Scientist: The target is the Toprim domain of recombination protein RecR from Neorickettsia sennetsu: DIVCVVEEITDLWAIEKAGVHNGRYHVLNGALSIVDGITPETLQIEKLKRRVSSGAVKELIIATNATVEGQTTAQYIVEVLKGTQVKLSFLAHGIP

The starting minibinder is: MSRRDRKRRRYKRFIRIVLRILQKLINIAEEVLRDPEGPIGPRDPEPVNAALYLKNQTRAQRKEYLRELREARRETARADAQ

Computed backbone of the complex, before any changes:
């Protein structure tokens, strides 16, 4: 019911080690970057949208990093999910 | 409509959204930097070092947002020329 979005698998391990999330994960394997040419197609954002739109996800916790790329990715996800019923939350920055 | 045309339109939409996001983030950073009593104006000596650190972080973030914004604008111009 609750899915946490992370940039990389190592972010998943850090969140698991901290014990702050008991649900499932969605690993993007990157973050949006105009400079580096990383687009929503590169990150397969449609896959995330389909997962959310299926109704299987009640809450999406966005846990991208506090970098320019992570913040852009987080806000982009908010924008493209605007018309859905999913609850959007953010994990606090600074998770060790 | 061809597959290339659909991909190009999705890319233009993506760039437009990113431009809006980056401008919002830049506006927030500029507001933080403009406030003389915010993170950079405490009267207690202990928080002064923390405020200076936060302000330096905000300047660095603004610089990175501006770099991404310039590239996004360049990509918009390139897409419009094709």
């Amino acid at each position: 019911d609750i899915v946490c979005v992370v940039e990389e698998i190592t972010d998943l391990w850090a969140i698991e080690k901290a014990g702050v999330h008991n649900g499932r994960y969605h690993v993007l394997n990157g973050a949006l970057s105009i400079v580096d040419g990383i687009t929503p197609e590169t990150l397969q954002i449609e896959k995330l949208k389909r997962r959310v739109s299926s109704g299987a996800v009640k809450e999406l916790i966005i846990a991208t990093n506090a970098t320019v790329e992570g913040q852009t990715t987080a806000q982009y996800i908010v924008e493209v999910l605007k018309g859905t019923q999913v609850k959007l939350s953010f994990l606090a920055h600074g998770i060790p | 409509m061809s597959r290339r045309d659909r991909k190009r339109r999705r890319y233009k939409r993506f760039i437009r959204i990113v431009l809006r996001i980056l401008q919002k983030l830049i506006n927030i950073a500029e507001e933080v930097l403009r406030d003389p009593e915010g993170p950079i104006g405490p009267r207690d000596p202990e928080p002064v070092n923390a405020a200076l650190y936060l302000k330096n972080q905000t300047r660095a973030q603004r610089k990175e947002y501006l770099r991404e914004l310039r590239e996004a604008r360049r990509e918009t111009a390139r897409a419009d020329a094709q």

All structures and outcomes here are computed predictions, not measurements.

Binder N56, in helix 2, has no steady target contact. Does N56A damage the interface?

Colleague: No, predicted binding holds. Alanine makes no steady contact either, and the starting design stays.

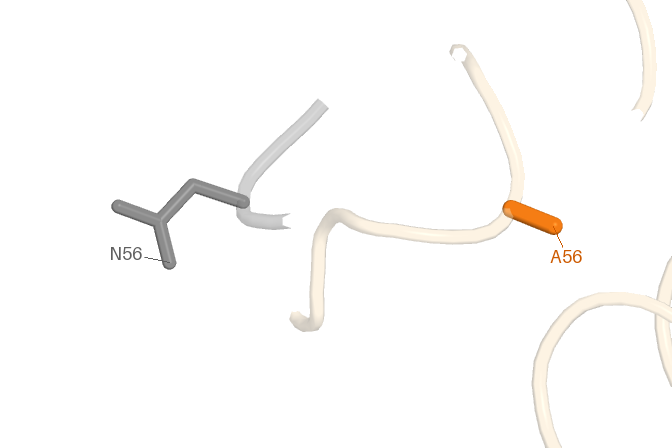
N56A, with the old binder laid onto the new pose, the old side chain gray and the new orange; target residues, otherwise blue, are too distant to draw. Each close-up shows one of several predicted models, with close polar atoms joined by dashes; the description keeps to bonds found in a majority of the models.

Scientist: In helix 1, Y11 rests on target T39, and F14 on target L32, I34, T39, P40 and Y76. Which binds more strongly, Y11W/F14L or the start?

Colleague: The start, by a wide predicted margin. The variant cannot be placed reliably. Leucine may underfill the hydrophobic patch, or tryptophan may crowd its edge; the effects aren't separable.

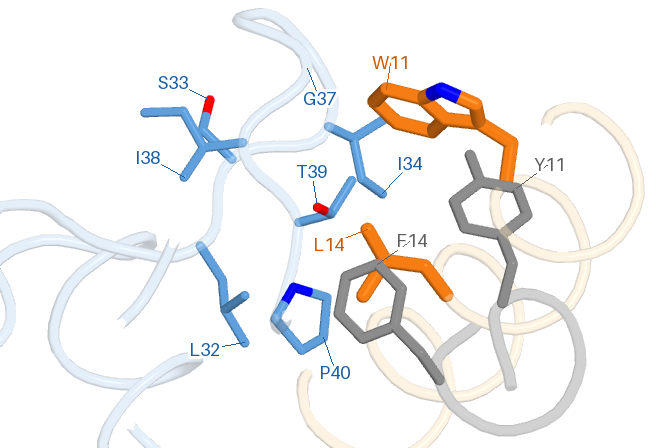
Y11W/F14L with target L32, I34, T39, P40 and their neighbours.

Scientist: E68, in helix 3, hydrogen-bonds to target S33 and the I34 backbone, touches V35 and lies near E69. Is E68K neutral?

Colleague: No, it's predicted to be highly beneficial and becomes the best design so far. Lysine only grazes target V68, and the binder shifts. Its N49 meets target F90, its Y53 meets target A66, and its Y65 switches a hydrogen bond from target Q71 to the A66 backbone. Binder V18 and E64 lose contacts. Relieving repulsion from target E69 plausibly outweighs the losses.

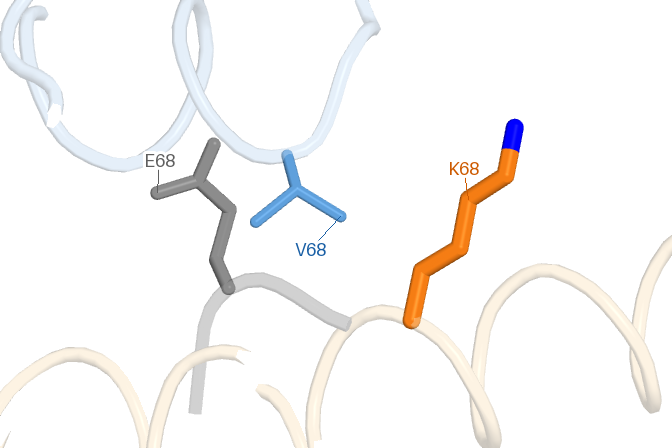
E68K with target V68, the old binder laid onto the new pose.

Scientist: Next door, binder L69 leans on target V68. Is L69F harmful or helpful?

Colleague: Very harmful in the prediction, so leucine stays. No dependable pose emerges, perhaps because the ring is too bulky here.

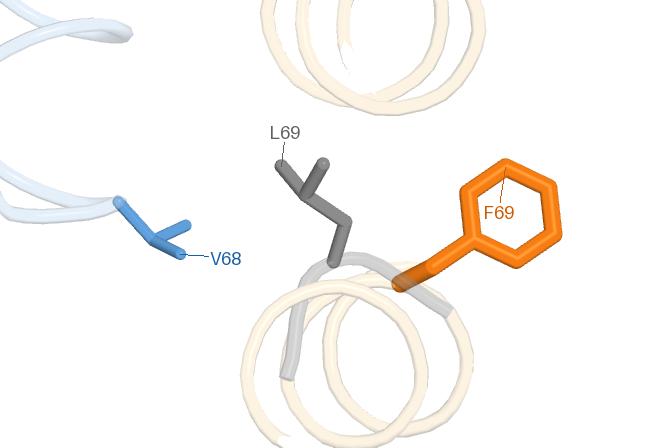
L69F with target V68, the variant laid onto the earlier pose.

Scientist: N49, in helix 2, touches target F90, and E75, in helix 3, touches target V35. Is N49H/E75Q a predicted improvement?

Colleague: No, roughly equal, so it isn't kept. Both replacements retain the same partners, which may explain why.

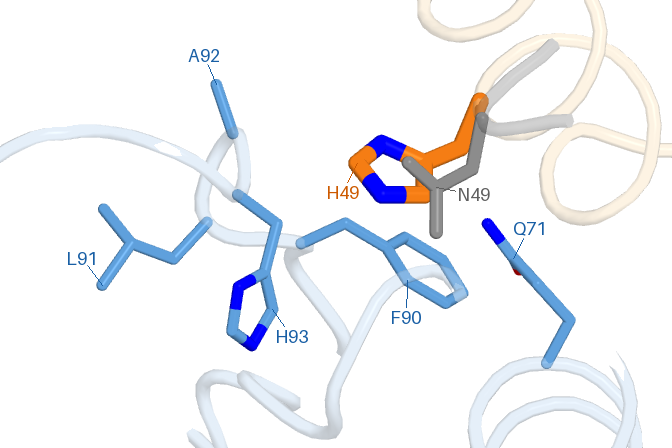
N49H with target Q71, F90, L91, A92 and H93.

Scientist: I21, in helix 1, sits against target T72, Q75 and Y76, and Y53, in helix 2, against target A66. Does I21S/Y53L improve or worsen binding?

Colleague: It greatly worsens predicted binding and is dropped. The binder's placement becomes uncertain. Small, polar serine probably sacrifices hydrophobic packing, but losing the tyrosine ring could also matter.

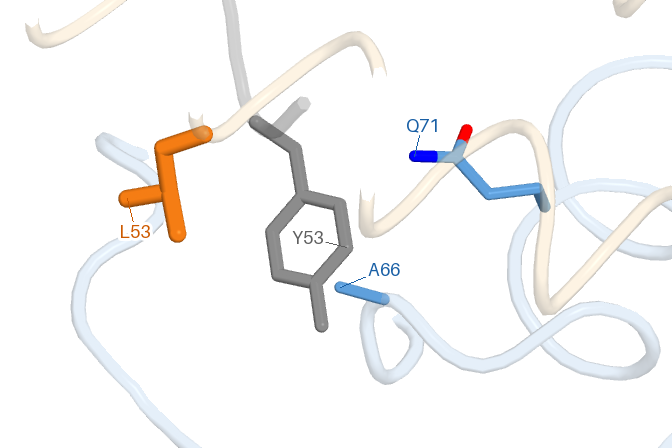
Y53L with target A66 and Q71, the variant laid onto the earlier pose.

Scientist: L25, in helix 1, brushes target Q71 and T72, while binder K68 grazes target V68. Does L25D/K68L damage the interface?

Colleague: Yes, predicted binding suffers badly, so neither is kept. Aspartate finds no steady partner, and the new leucine meets target I34 in a shifted pose. Binder Q61 and E64 gain contacts, but helix 1 loses packing on target T39 and I34. One possible cost is stripping water from an aspartate that gets nothing in return.

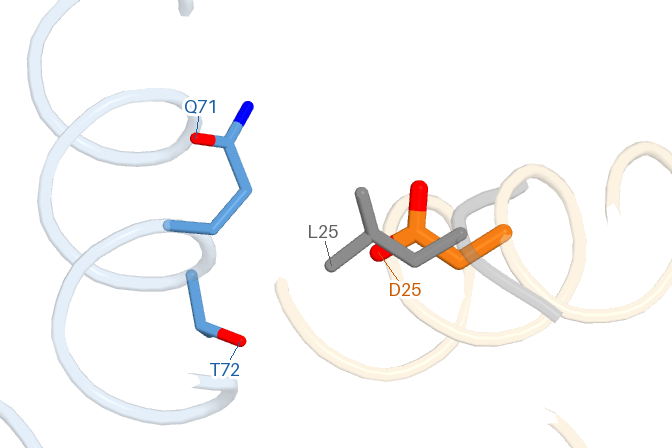
L25D with target Q71 and T72.

Scientist: Binder Q57, in a loop, has no stable target contact. How does Q57M rank against the best design so far?

Colleague: They look equivalent in the prediction, so glutamine stays. Methionine doesn't engage either. Binder Y53 gains target Q71 and A92, while binder Y65 loses its hydrogen bond to target A66, possibly an even trade.

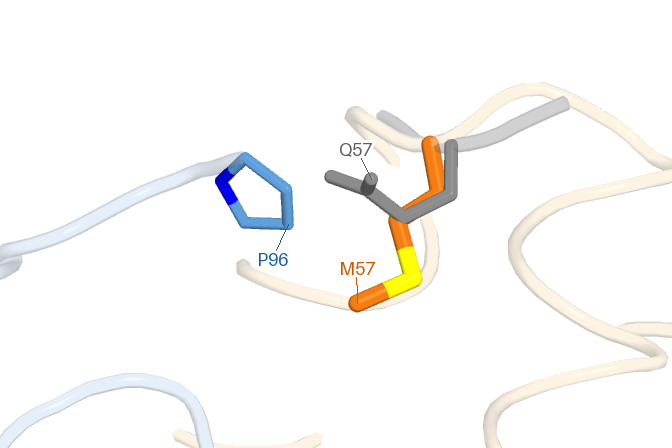
Q57M with target P96.

Scientist: A50, in helix 2, just reaches target Q71. Is A50L a neutral change?

Colleague: No, it's predicted to be beneficial and is carried forward. Leucine settles against target Q71, and binder Y65 adds packing on target A66 and hydrogen bonds to the T67 and V68 backbone. The longer side chain probably fills a gap that alanine leaves.

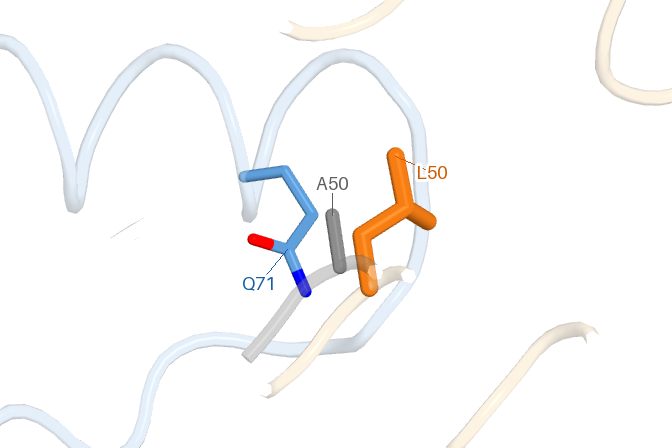
A50L with target Q71.

Scientist: Binder L69 still rests on target V68. Does L69Y help or harm the complex?

Colleague: It's predicted to do severe harm and is dropped. Tyrosine holds no steady contact, the pose moves, and binder Y65 loses its grip on target A66. Together with L69F, this suggests aromatic rings fit poorly here.

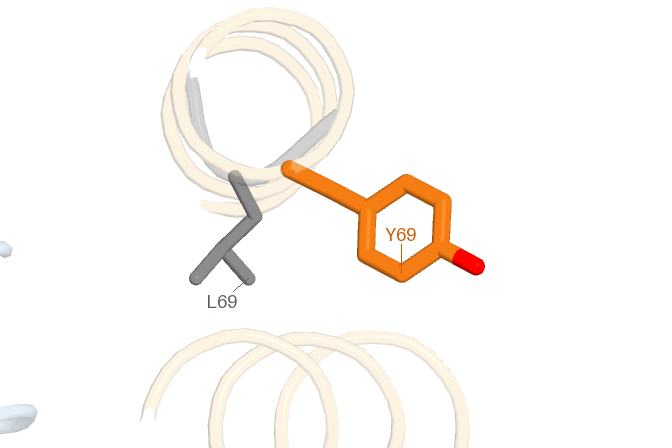
L69Y, the old binder laid onto the new pose, with no target residue near enough to draw.

Scientist: Binder P42, in a loop, has no steady contact, and P47, in helix 2, skims target Q75. Is P42D/P47D expected to improve on the best design so far?

Colleague: Yes, it's a predicted improvement, and both are kept. Binder D47 hydrogen-bonds to target Q75, while D42 stays unengaged. Binder L25 and E46 also gain target Q75, and binder P45 meets target F90. A carboxylate accepting a hydrogen bond from the glutamine amide may explain the gain, though neither mutation is tested alone.

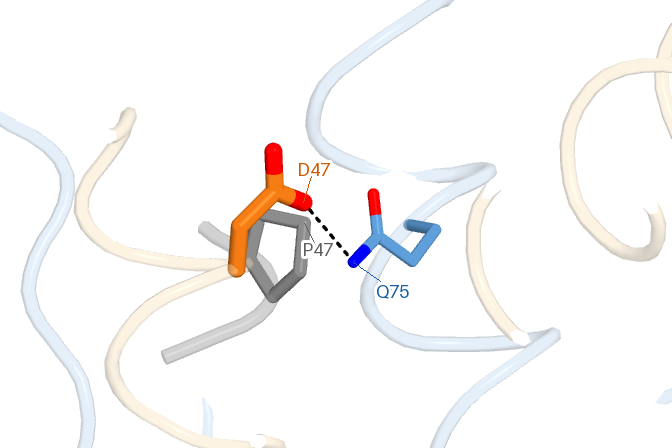
P47D with target Q75.

Scientist: Binder I21 now lies against target Q75 and Y76. Can you tell me whether I21F improves or worsens binding to the target?

Colleague: It worsens modelled binding, so isoleucine stays. Phenylalanine keeps both partners and adds target E79, but binder I17 loses target Y76, and binder L25 loses target Q71. The ring may displace its neighbours.

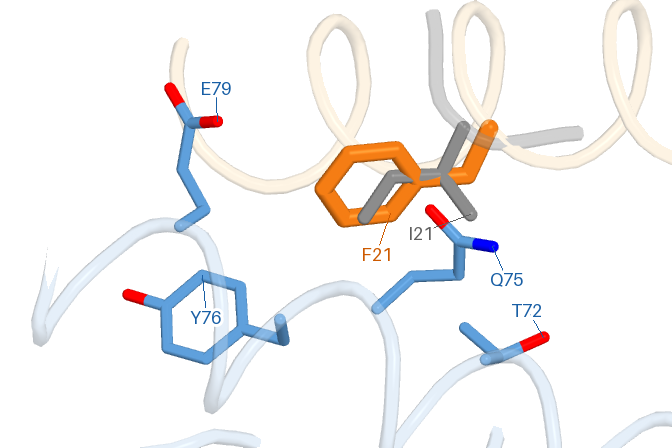
I21F with target T72, Q75, Y76 and E79.

Scientist: Binder K68 still only brushes target V68. Does K68L alone damage the interface?

Colleague: No, binding is expected to hold, and lysine stays. Leucine touches target V68 just as lightly. So E68K probably helps by removing glutamate rather than adding positive charge. It also points to L25D in the earlier pair, although the surrounding design has changed.

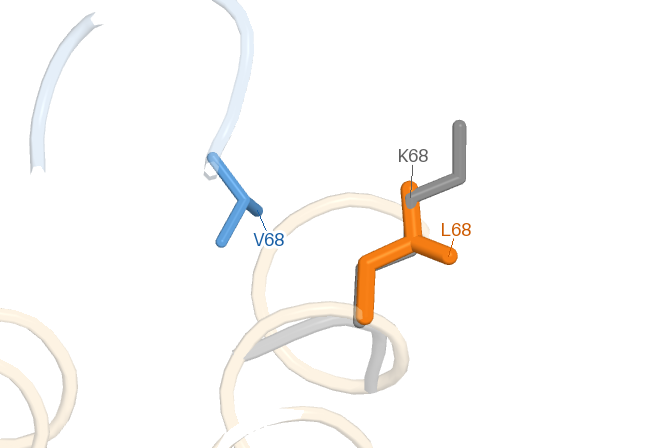
K68L with target V68.

Scientist: Binder E75 touches target V35. Which binds more strongly, E75Q alone or the best design so far?

Colleague: Neither; they're predicted to be about equal, so glutamate stays. Glutamine keeps that contact, suggesting the charge is dispensable.

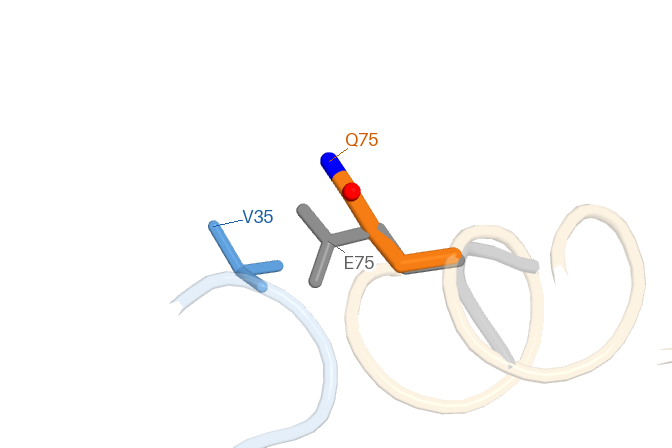
E75Q with target V35.

Scientist: At that same contact with target V35, is E75W neutral?

Colleague: Yes, neutral in the prediction, and not kept. Tryptophan also rests on target V35, and its extra bulk finds no new partner.

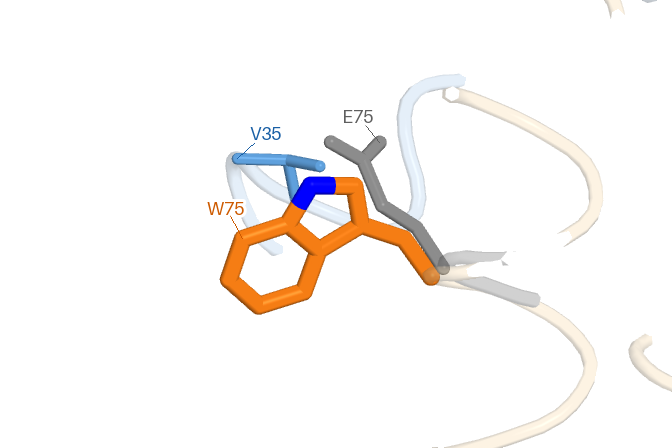
E75W with target V35.

Scientist: I17, in helix 1, contacts target Y76 and E79. Is I17A harmful or helpful?

Colleague: Neither; it's modelled as roughly neutral, so isoleucine stays. Alanine retains target Y76, and binder I21 picks up target E79, perhaps compensating.

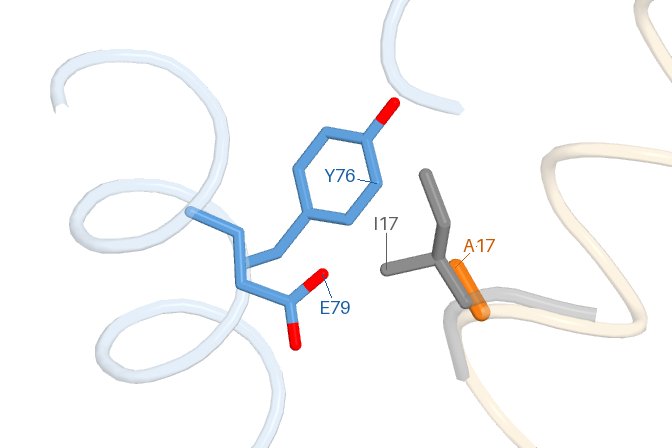
I17A with target Y76 and E79.

Scientist: Which design is best overall?

Colleague: P42D/P47D/A50L/E68K, predicted to be far better than the start, with a confidently modelled interface: MSRRDRKRRRYKRFIRIVLRILQKLINIAEEVLRDPEGPIGDRDPEDVNLALYLKNQTRAQRKEYLRKLREARRETARADAQ

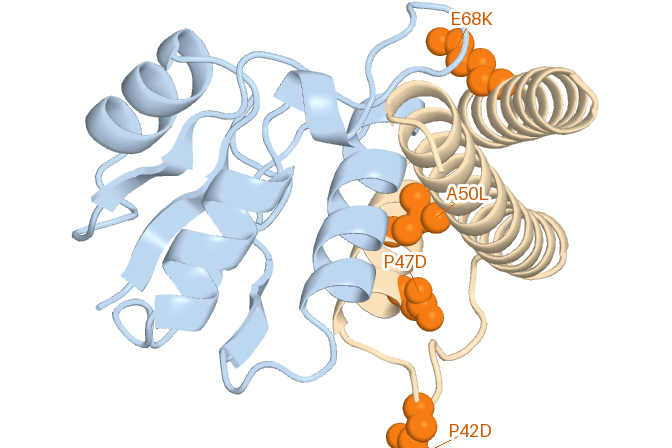
The final complex, target pale blue and binder pale orange, with side chains that differ from the start as orange spheres.

Scientist: What does this target want from a binder?

Colleague: The predictions favor a hydrophobic face on helix 1, with aromatic F14 on the target patch around L32, I34 and Y76, and medium-sized aliphatic I21 and L25 beside target Q75. On helix 2, they favor leucine at 50 against target Q71 and, tested only alongside D42, aspartate at 47 bonding to target Q75. Binder N49 and Y53 cover target F90 and A66. On helix 3, Y65 hydrogen-bonds to the target backbone at A66 and T67, while L69 fits against target V68.

They argue against glutamate at binder position 68, near target E69, and against aromatic rings at binder positions 21 and 69. Y11W/F14L, I21S/Y53L and L25D/K68L are strongly disfavored as pairs. Binder positions 17, 49, 56, 57 and 75 tolerate the replacements tried, with no predicted gain.